# Design review: a nanobody against thiamine diphosphokinase

The target is thiamine diphosphokinase from Arcanobacterium, an enzyme that converts thiamine into its active cofactor, thiamine diphosphate. The sequence used may be one domain of it.

Target sequence: MEKNCAVVSGGAKSTLAGIENADFVVAVDHGLDYLLEAGIRPDLALGDFDSCAGNVPSGVKSVRLPRRKADTDTLAAFRHCLDLGYRNFTVYCAFGRRLDHLLANIQSFAFVAGQGGNVRVIGDDDELILIHDTEIILPARGPDHSLSVLSLSQVSLGVDIEGAEYEVHDFRMESVFPIGVSNEWKHGDVRIAVKQGTLAVIVSRKR

The binder is a nanobody of 113 residues, numbered here sequentially along the chain rather than by an antibody scheme.

Starting design: QVQLVESGGGLVQPGRSLRLSCAASGYDISSNGLAWYRQAPGKQRELVASISFIGMTKYADSVKGRFTISRDNGKNTVYLQMNSLKPEDTAVYYCNVGTPNYWGQGTQVTVSS

Backbone model:
């Protein structure tokens, strides 16, 4: 059984559903406060001087990251867990607040996928899954959900989308032409695959 | 160019110790983690011990308490101290940097009477 690492980021506060199943919990910046408010003690807290210092409970390992590091605090958390051999990640509270942080986080998720990591990002209304040179099966959803598939590589080759309203096979998907937005489940599970490249797979609840 | 060179392998009797070294060049281990993997004939490569860039360690259950990973950032070298060696520890041992993913050529450890 592969171990799962939960990363609680410092974006906008959102659901922590499923975090009880994690084998290792990392708090990043303000994500520590979200965990403590939920009564959950992380295994590690990471951050810079402004975020991690304020409220670390006794018995929680904390690491202050140098300001001159090239990595964001979220990327540092991933690098740490990758170094320790974790490859399955569930990320929480990573959306919202600042657009630049959101975009940097998405780039970090793509990096982790390129290193062989399985990344799922959980929000209140959106779930983001990163796949790299692989496939996933998404369980059937009702008409209150949409499915979007975007290339994070300049070009992704061999893209399959099966079981959705709009299907493609062995498709060449370019990052600057986002034609995979707002798809829907048809009758069963959806299969999404990419032979070469990184895809962002987004499941959203319609409002 | 990144090079990882393992050394310290050899033939030893059960119960003895070995210390493996992984010297890195073209790569700063102080900013990155390193790991030791092993592969026995006919088996999959498995993680033995790892140390993250911030210094936290993780061990396979089969070696916990017997093996110790450490690093010397000044020498750009990672070590694996292997105590109480068993025949089941016989394998080629590789050091690895995960980011970018790069492997050394390996060093043979053989534990037998």
């Amino acid at each position: 059984m592969e171990k799962n690492c939960a990363v609680v980021s410092g974006g906008a506060k959102s659901t922590l559903a499923g975090i009880e199943n994690a084998d290792f919990v990392v708090a990043v910046d303000h994500g520590l406060d979200y965990l403590l408010e939920a009564g959950i003690r992380p295994d590690l807290a990471l951050g810079d001087f402004d975020s991690c210092a304020g409220n670390v409970p006794s018995g929680v390992k904390s690491v202050r990251l140098p300001r001159r590091k090239a990595d964001t605090d979220t990327l540092a958390a991933f690098r740490h867990c990758l170094d320790l051999g974790y490859r399955n990640f569930t990320v929480y509270c990573a959306f919202g607040r600042r657009l630049d942080h959101l975009l940097a986080n998405i780039q970090s998720f793509a990096f982790v996928a390129g290193q062989g990591g399985n990344v799922r990002v959980i929000g209140d209304d959106d779930e983001l899954i990163l796949i790299h040179d692989t496939e996933i099966i998404l369980p059937a959803r009702g008409p209150d959900h949409s499915l979007s598939v975007l290339s994070l590589s300049q070009v992704s080759l061999g893209v399959d989308i099966e079981g959705a309203e709009y299907e493609v096979h062995d498709f060449r998907m370019e990052s600057v032409f986002p034609i995979g937005v707002s798809n829907e489940w048809k009758h069963g599970d959806v299969r999404i695959a990419v032979k070469q490249g990184t895809l962002a797979v987004i499941v959203s609840r319609k409002r | 160019q990144v090079q990882l060179v393992e050394s310290g392998g050899g033939l030893v009797q059960p119960g003895r110790s070995l210390r493996l070294s992984c010297a890195a060049s073209g790569y700063d281990i102080s900013s990155n983690g390193l790991a030791w993997y092993r592969q026995a004939p006919g088996k999959q490569r498995e993680l033995v011990a790892s140390i993250s860039f911030i210094g936290m360690t993780k061990y396979a259950d089969s070696v916990k308490g017997r093996f110790t990973i450490s690093r010397d950032n000044g020498k750009n070298t990672v070590y694996l101290q292997m105590n109480s060696l068993k025949p089941e520890d016989t394998a080629v041992y590789y050091c690895n940097v995960g980011t970018p993913n790069y492997w050394g050529q390996g060093t043979q450890v053989t534990v037998s009477s």

Both the structures and the binding effects below are computed: models built the interfaces and a scoring of those models supplied the predictions, with nothing measured.

The starting design sits mainly on its second binding loop, CDR2. Binder F53 packs on target A76, R79 and H80, while its backbone hydrogen-bonds D83. I54 packs on V63 and H80, and M56 on L44, K61 and H80. S52 hydrogen-bonds H80 and packs on H80, D83 and L84; K58 packs on L84. From CDR1, the backbones of S31 and G33 hydrogen-bond R79 and D83 respectively. The surface beneath is therefore mixed: greasy patches at L44, V63 and L84, with charged or polar residues at K61, R79, H80 and D83. Each candidate below is compared with the template, meaning the best design so far.

1. The first candidate is I54V + K58R, both in CDR2. In the template, I54 packs on target V63 and H80, and K58 packs on L84. Predicted affinity increases, and both mutations enter the template. V54 keeps the contacts of I54, while the R58 side chain adds a hydrogen bond to the backbone of L84 and packs on Y86 as well as L84. The new contacts are all at R58, which suggests that arginine helps, but the pair was not separated, so the gain cannot be assigned.

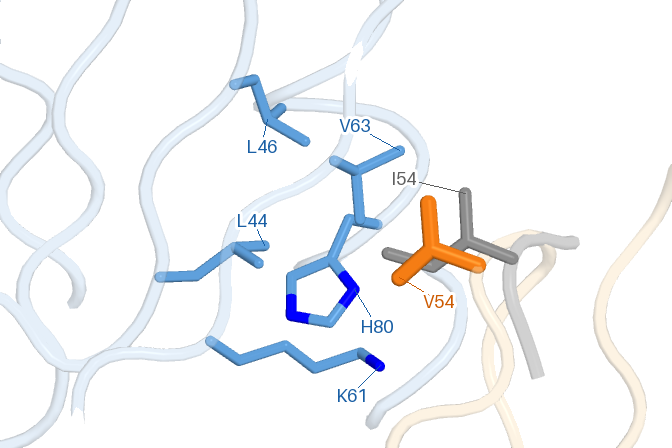
Close-up of I54V, with the old side chain in gray, the new one in orange and target residues L44, L46, K61, V63 and H80 in blue. Only one of the repeated predictions is pictured each time, with dashes for its possible hydrogen bonds; the text goes by what most predictions agree on, which may be fewer bonds.

2. S31L changes a CDR1 residue whose backbone hydrogen-bonds target R79. The candidate ranks lower, so S31 stays. In the model, L31 loses that hydrogen bond and is left with only slight contact with R79. A likely reason is that a greasy leucine offers little to a charged arginine and finds no other partner here.

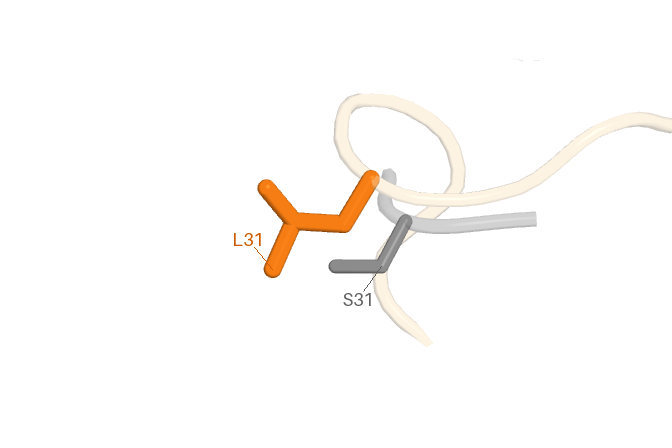
Close-up of S31L; no target residue is close enough to be drawn.

3. F53W swaps one aromatic residue for a larger one in the middle of CDR2. F53 packs on target A76, R79 and H80, and its backbone hydrogen-bonds D83. The modelled interface improves, and W53 joins the template. The backbone bond to D83 and the earlier packing are kept; W53 also reaches L46 and V63, and its side chain hydrogen-bonds the backbone of A76. The extra aromatic surface and the added polar contact probably both contribute.

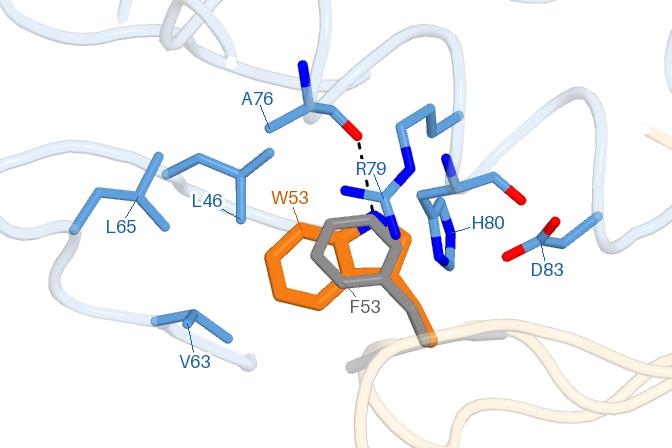
Close-up of F53W with target residues L46, V63, L65, A76, R79, H80 and D83.

4. V54T + T57W alters two more CDR2 positions. V54 packs on target V63 and H80, whereas T57 only grazes L84. Predicted binding is essentially unchanged, and the template stays as it was. T54 still packs on V63 and H80 and gains two hydrogen bonds, one from its backbone to K61 and one from its side chain to H80. W57 touches L84 no more than T57 did, so the larger ring seems to find nothing to pack on. Why the new hydrogen bonds bring no gain is not clear from the contacts.

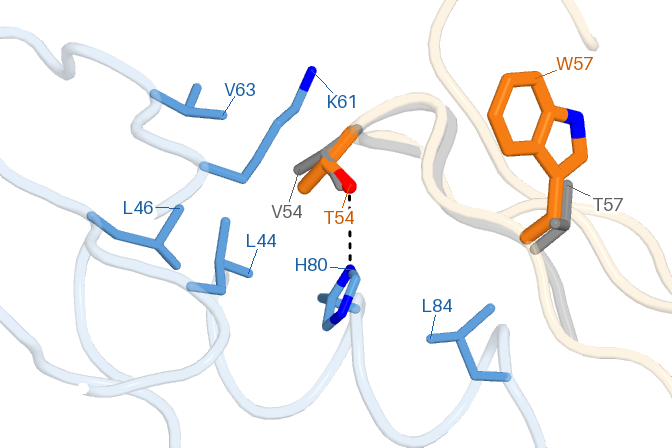
Close-up of V54T and T57W with target residues L44, L46, K61, V63, H80 and L84.

5. S52L replaces a small polar residue with a larger greasy one. S52 hydrogen-bonds target H80 and packs on H80, D83 and L84. The mutation is predicted to be severely damaging, and S52 is retained. The model does not settle on a reliable placement for this candidate, so there are no new contacts to read. Leucine cannot make the serine's hydrogen bond, and its extra bulk may not fit among these residues.

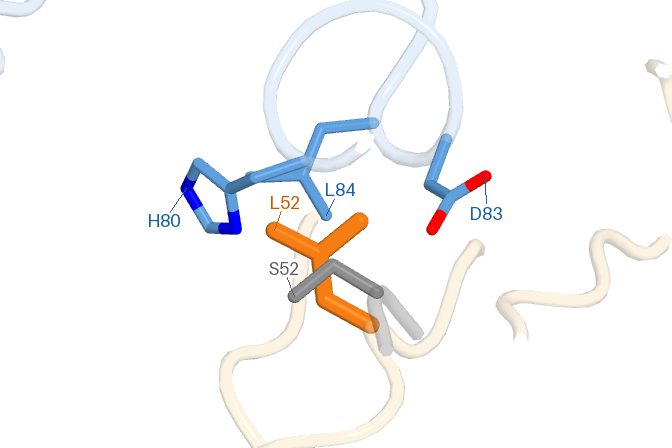
Close-up of S52L, laid onto the template's pose, with target residues H80, D83 and L84.

6. S50Y puts a large aromatic residue at the start of CDR2, where S50 packs on target L84. Predicted affinity decreases sharply, and the template does not change. Again the modelled complex is too uncertain to give trustworthy contacts. The likeliest explanation is size: tyrosine is far bulkier than serine, and this position lies close against the target.

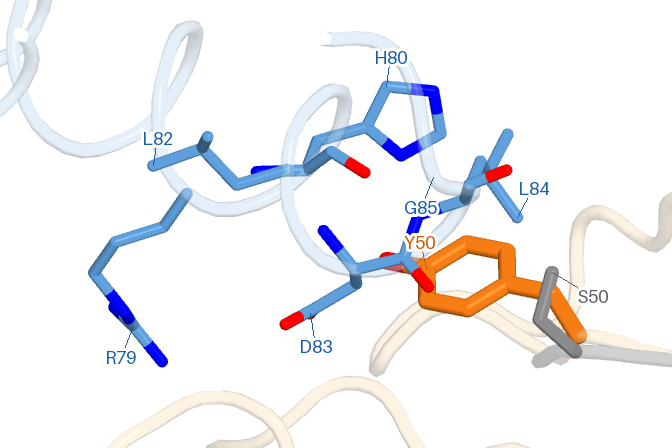
Close-up of S50Y, laid onto the template's pose, with target residues R79, H80, L82, D83, L84 and G85.

7. S31T + V54I pairs a CDR1 mutation with one in CDR2. The backbone of S31 hydrogen-bonds target R79, and V54 packs on V63 and H80. The candidate ranks level with the template, which is kept. T31 makes no steady contact with the target, I54 adds packing on L44, and the neighboring W53 loses its packing on L46 and V63. Gains and losses may offset each other. The R79 hydrogen bond disappears here without a net penalty, so its loss alone may not explain the result for S31L, although I54 could be compensating.

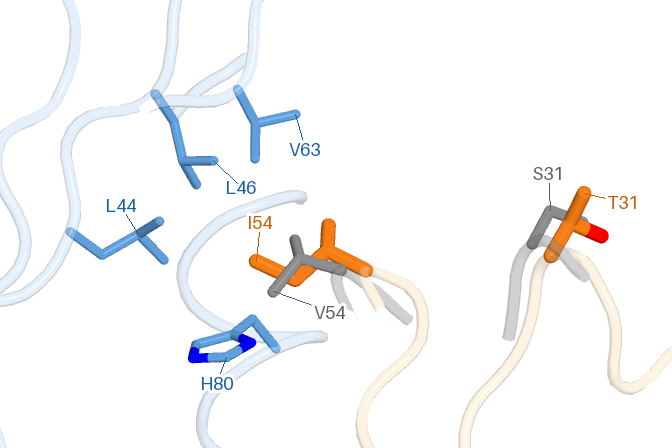
Close-up of V54I and S31T with target residues L44, L46, V63 and H80.

8. M56E exchanges a long greasy side chain for a negatively charged one. M56 packs on target F24, L44, K61 and H80. Predicted binding is reduced, and M56 remains. E56 forms a salt bridge with K61 and still packs on K61 and H80, but it no longer touches F24 or L44. Nearby, W53 gives up L46 and V63 and gains L65. The new charge pairing apparently does not repay the greasy contact that is lost.

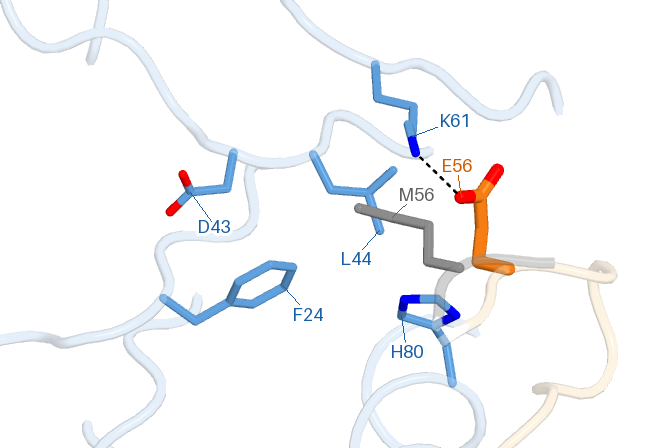
Close-up of M56E with target residues F24, D43, L44, K61 and H80.

9. T99S trims a residue in CDR3, the third binding loop. T99 lies at the edge of the interface, with only light contact to target F111 and Q115. The mutation is predicted to be tolerated, with no real change in rank, and T99 is kept. S99 hydrogen-bonds Q115. Since both residues are small and carry a hydroxyl group, a similar result is unsurprising; the added bond seems to be worth little.

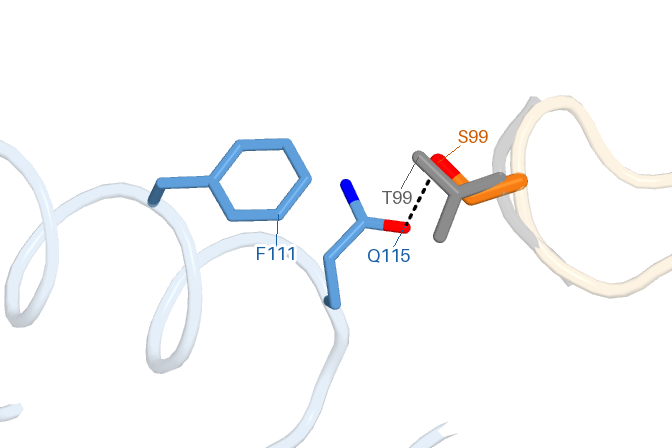
Close-up of T99S with target residues F111 and Q115.

10. I51F + S52Y enlarges two adjacent CDR2 residues. I51 has slight contact with target D83 and L84, while S52 hydrogen-bonds H80 and packs on H80, D83 and L84. The modelled interface deteriorates badly, and neither mutation is adopted. No dependable arrangement emerges, so individual contacts cannot be compared. Tyrosine is polar, unlike the leucine of S52L, so excess size at position 52 is a plausible common problem, but F51 may also be responsible.

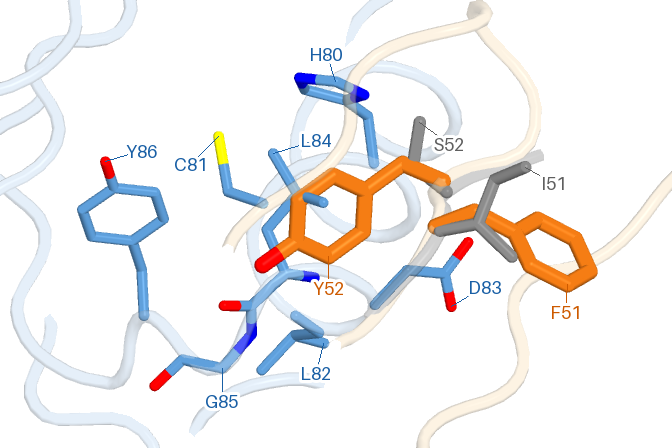
Close-up of S52Y and I51F, laid onto the template's pose, with target residues H80, C81, L82, D83, L84, G85 and Y86.

11. G98W places a large aromatic side chain in CDR3 where there was none. G98 has only a marginal contact with target Q115. Predicted affinity increases by a large margin, and W98 enters the template. It packs on R79, L82, F111 and Q115 and hydrogen-bonds D83, while W53 loses its packing on L46. The probable reason is that a broad aromatic ring now covers a surface that glycine left almost untouched.

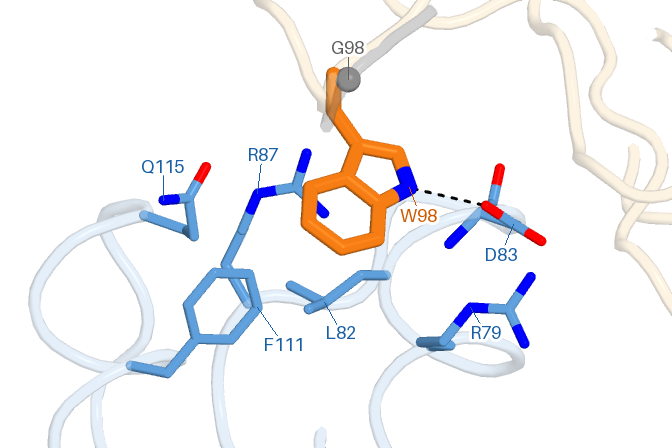
Close-up of G98W with target residues R79, L82, D83, R87, F111 and Q115.

12. M56A shortens the CDR2 methionine that packs on target F24, L44, K61 and H80. The candidate ranks far lower, and M56 stays in place. A56 keeps only faint contact with K61 and H80, plus a slight touch on L84. Around it, W53 no longer packs on V63, nor V54 on H80. Alanine is probably too short to fill the space, which agrees with the reduced prediction for M56E: both lose F24 and L44.

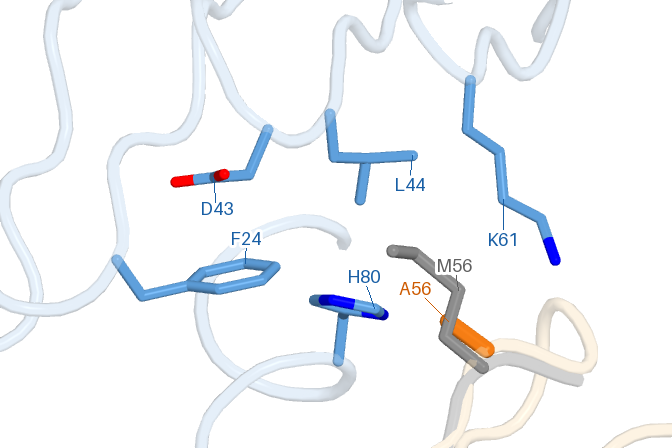
Close-up of M56A with target residues F24, D43, L44, K61 and H80.

13. V54T is tested by itself, with W98 now present. V54 packs on target V63 and H80. Predicted binding is unchanged, and V54 is retained. T54 preserves the packing and hydrogen-bonds H80, while W53 regains L46. Valine and threonine are close in size, which may be why they rank alike; the additional hydrogen bond again brings no visible benefit.

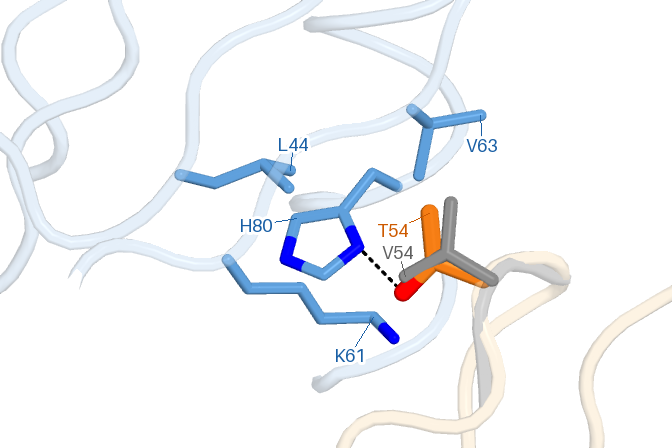
Close-up of V54T with target residues L44, K61, V63 and H80.

14. A35L enlarges a residue at the inner end of CDR1. A35 makes only slight contact with target D83. The candidate comes out about even with the template, and A35 is kept. L35 packs on D83 more fully. Because a greasy side chain has little to offer a charged aspartate, the added contact may carry little value.

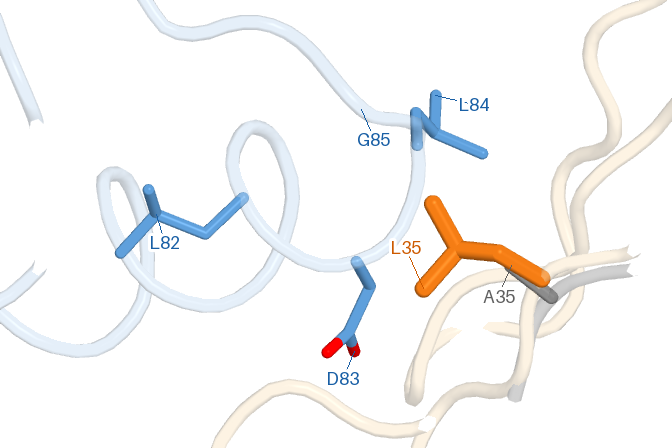
Close-up of A35L with target residues L82, D83, L84 and G85.

15. G33E + W53F combines a CDR1 mutation with a return to phenylalanine in CDR2. The backbone of G33 hydrogen-bonds target D83. W53 packs on V63, L65, A76, R79 and H80, its side chain hydrogen-bonds the backbone of A76, and its backbone hydrogen-bonds D83. The pair is predicted to be strongly damaging and is not carried forward. The binding pose is no longer modelled with confidence. A negative glutamate near the negative D83 could well be repelled, but W53F is also present, so the blame cannot be divided.

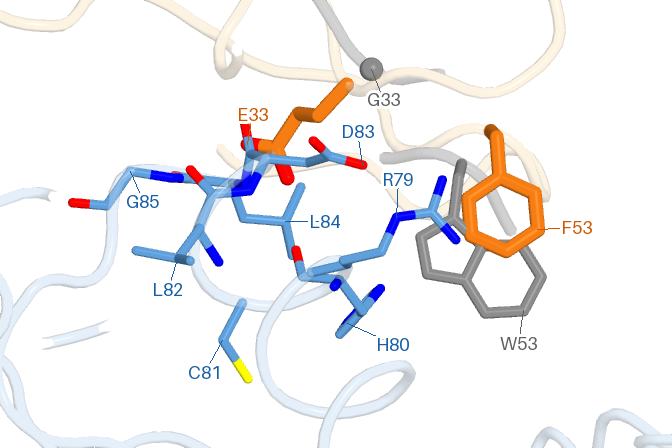
Close-up of W53F and G33E, laid onto the template's pose, with target residues R79, H80, C81, L82, D83, L84 and G85.

16. S50M + W98E changes CDR2 and CDR3 together. The S50 side chain hydrogen-bonds the backbone of target L84 and also packs on L84; W98 packs on R79, L82, F111 and Q115 and hydrogen-bonds D83. Predicted affinity falls steeply, leaving the template intact. The model offers no trustworthy contacts for either new residue. Replacing an aromatic ring with a negative charge near D83 is a likely source of trouble, yet methionine is also larger than S50, and the two effects are not separated.

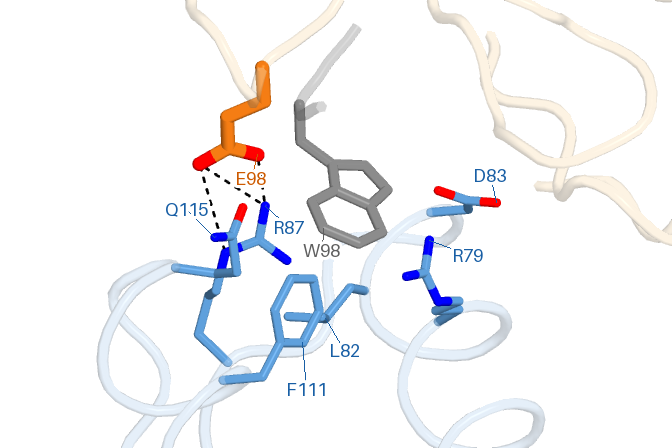
Close-up of W98E with target residues R79, L82, D83, R87, F111 and Q115.

17. S52Q + R58V alters two CDR2 contacts. S52 hydrogen-bonds target H80 and packs on H80, D83 and L84; the R58 side chain hydrogen-bonds the backbone of L84 and packs on L84 and Y86. This candidate ranks far below the template, which stands. Its pose is too unsure to interpret. Glutamine is polar but longer than serine, consistent with a size limit at 52, while valine cannot replace arginine's hydrogen bond. Either change could matter.

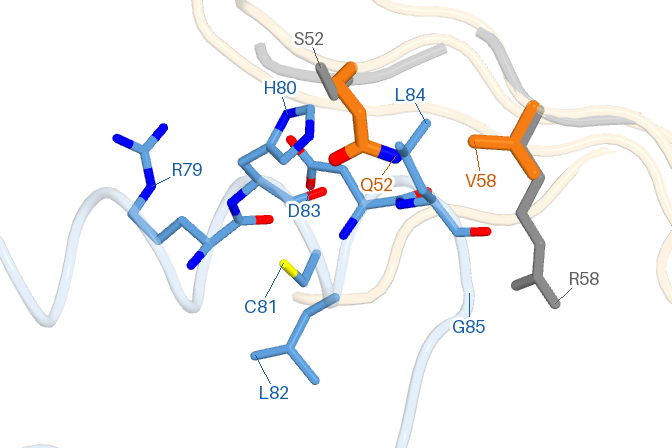
Close-up of R58V and S52Q, laid onto the template's pose, with target residues R79, H80, C81, L82, D83, L84 and G85.

The overall best is the template that emerged from G98W. It differs from the start by I54V, K58R, F53W and G98W, and its predicted affinity is far higher.

Final design: QVQLVESGGGLVQPGRSLRLSCAASGYDISSNGLAWYRQAPGKQRELVASISWVGMTRYADSVKGRFTISRDNGKNTVYLQMNSLKPEDTAVYYCNVWTPNYWGQGTQVTVSS

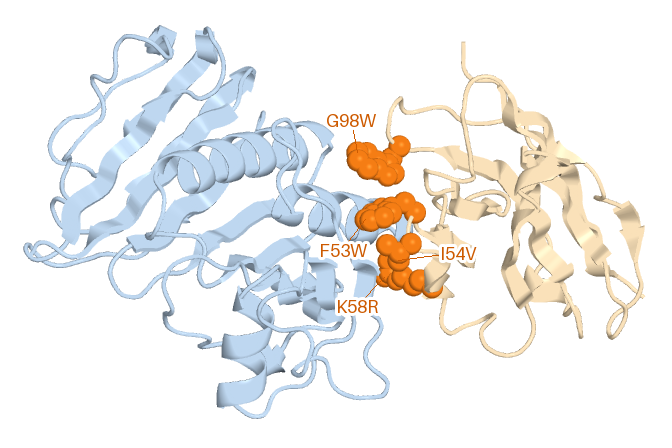
The whole final complex, with the target in pale blue, the binder in pale orange and the side chains that differ from the start as orange spheres.

**What this target wants from a binder**

The predictions favor large aromatic residues at two binder positions. At 98, tryptophan covers target R79, L82, F111 and Q115 and hydrogen-bonds D83; this is the largest gain from a single mutation. At 53, tryptophan outranks phenylalanine when tested alone, spanning V63, A76, R79 and H80. Position 56 calls for a long greasy side chain that reaches F24 and L44: alanine is too short, and glutamate's salt bridge with K61 does not make up the difference.

Small residues are favored at 50 and 52, close to H80, D83 and L84. Every larger replacement there is predicted to do much worse, although only S50Y and S52L were tested alone. Arginine at 58 looks useful for its contacts with L84 and Y86, but it was never isolated. Position 54 is forgiving: valine and threonine rank alike, and isoleucine appears similar in a paired test.

In CDR1, S31 is better kept than changed to leucine, and glycine at 33 is the cautious choice, since glutamate was tried only alongside W53F. Positions 35, 57 and 99 offer little leverage in the changes tried. The predictions advise against bulk at 50 and 52, against shortening or charging 56, and, more tentatively, against negative charge near D83. They also caution that an added hydrogen bond, as at 54 or 99, need not improve predicted binding.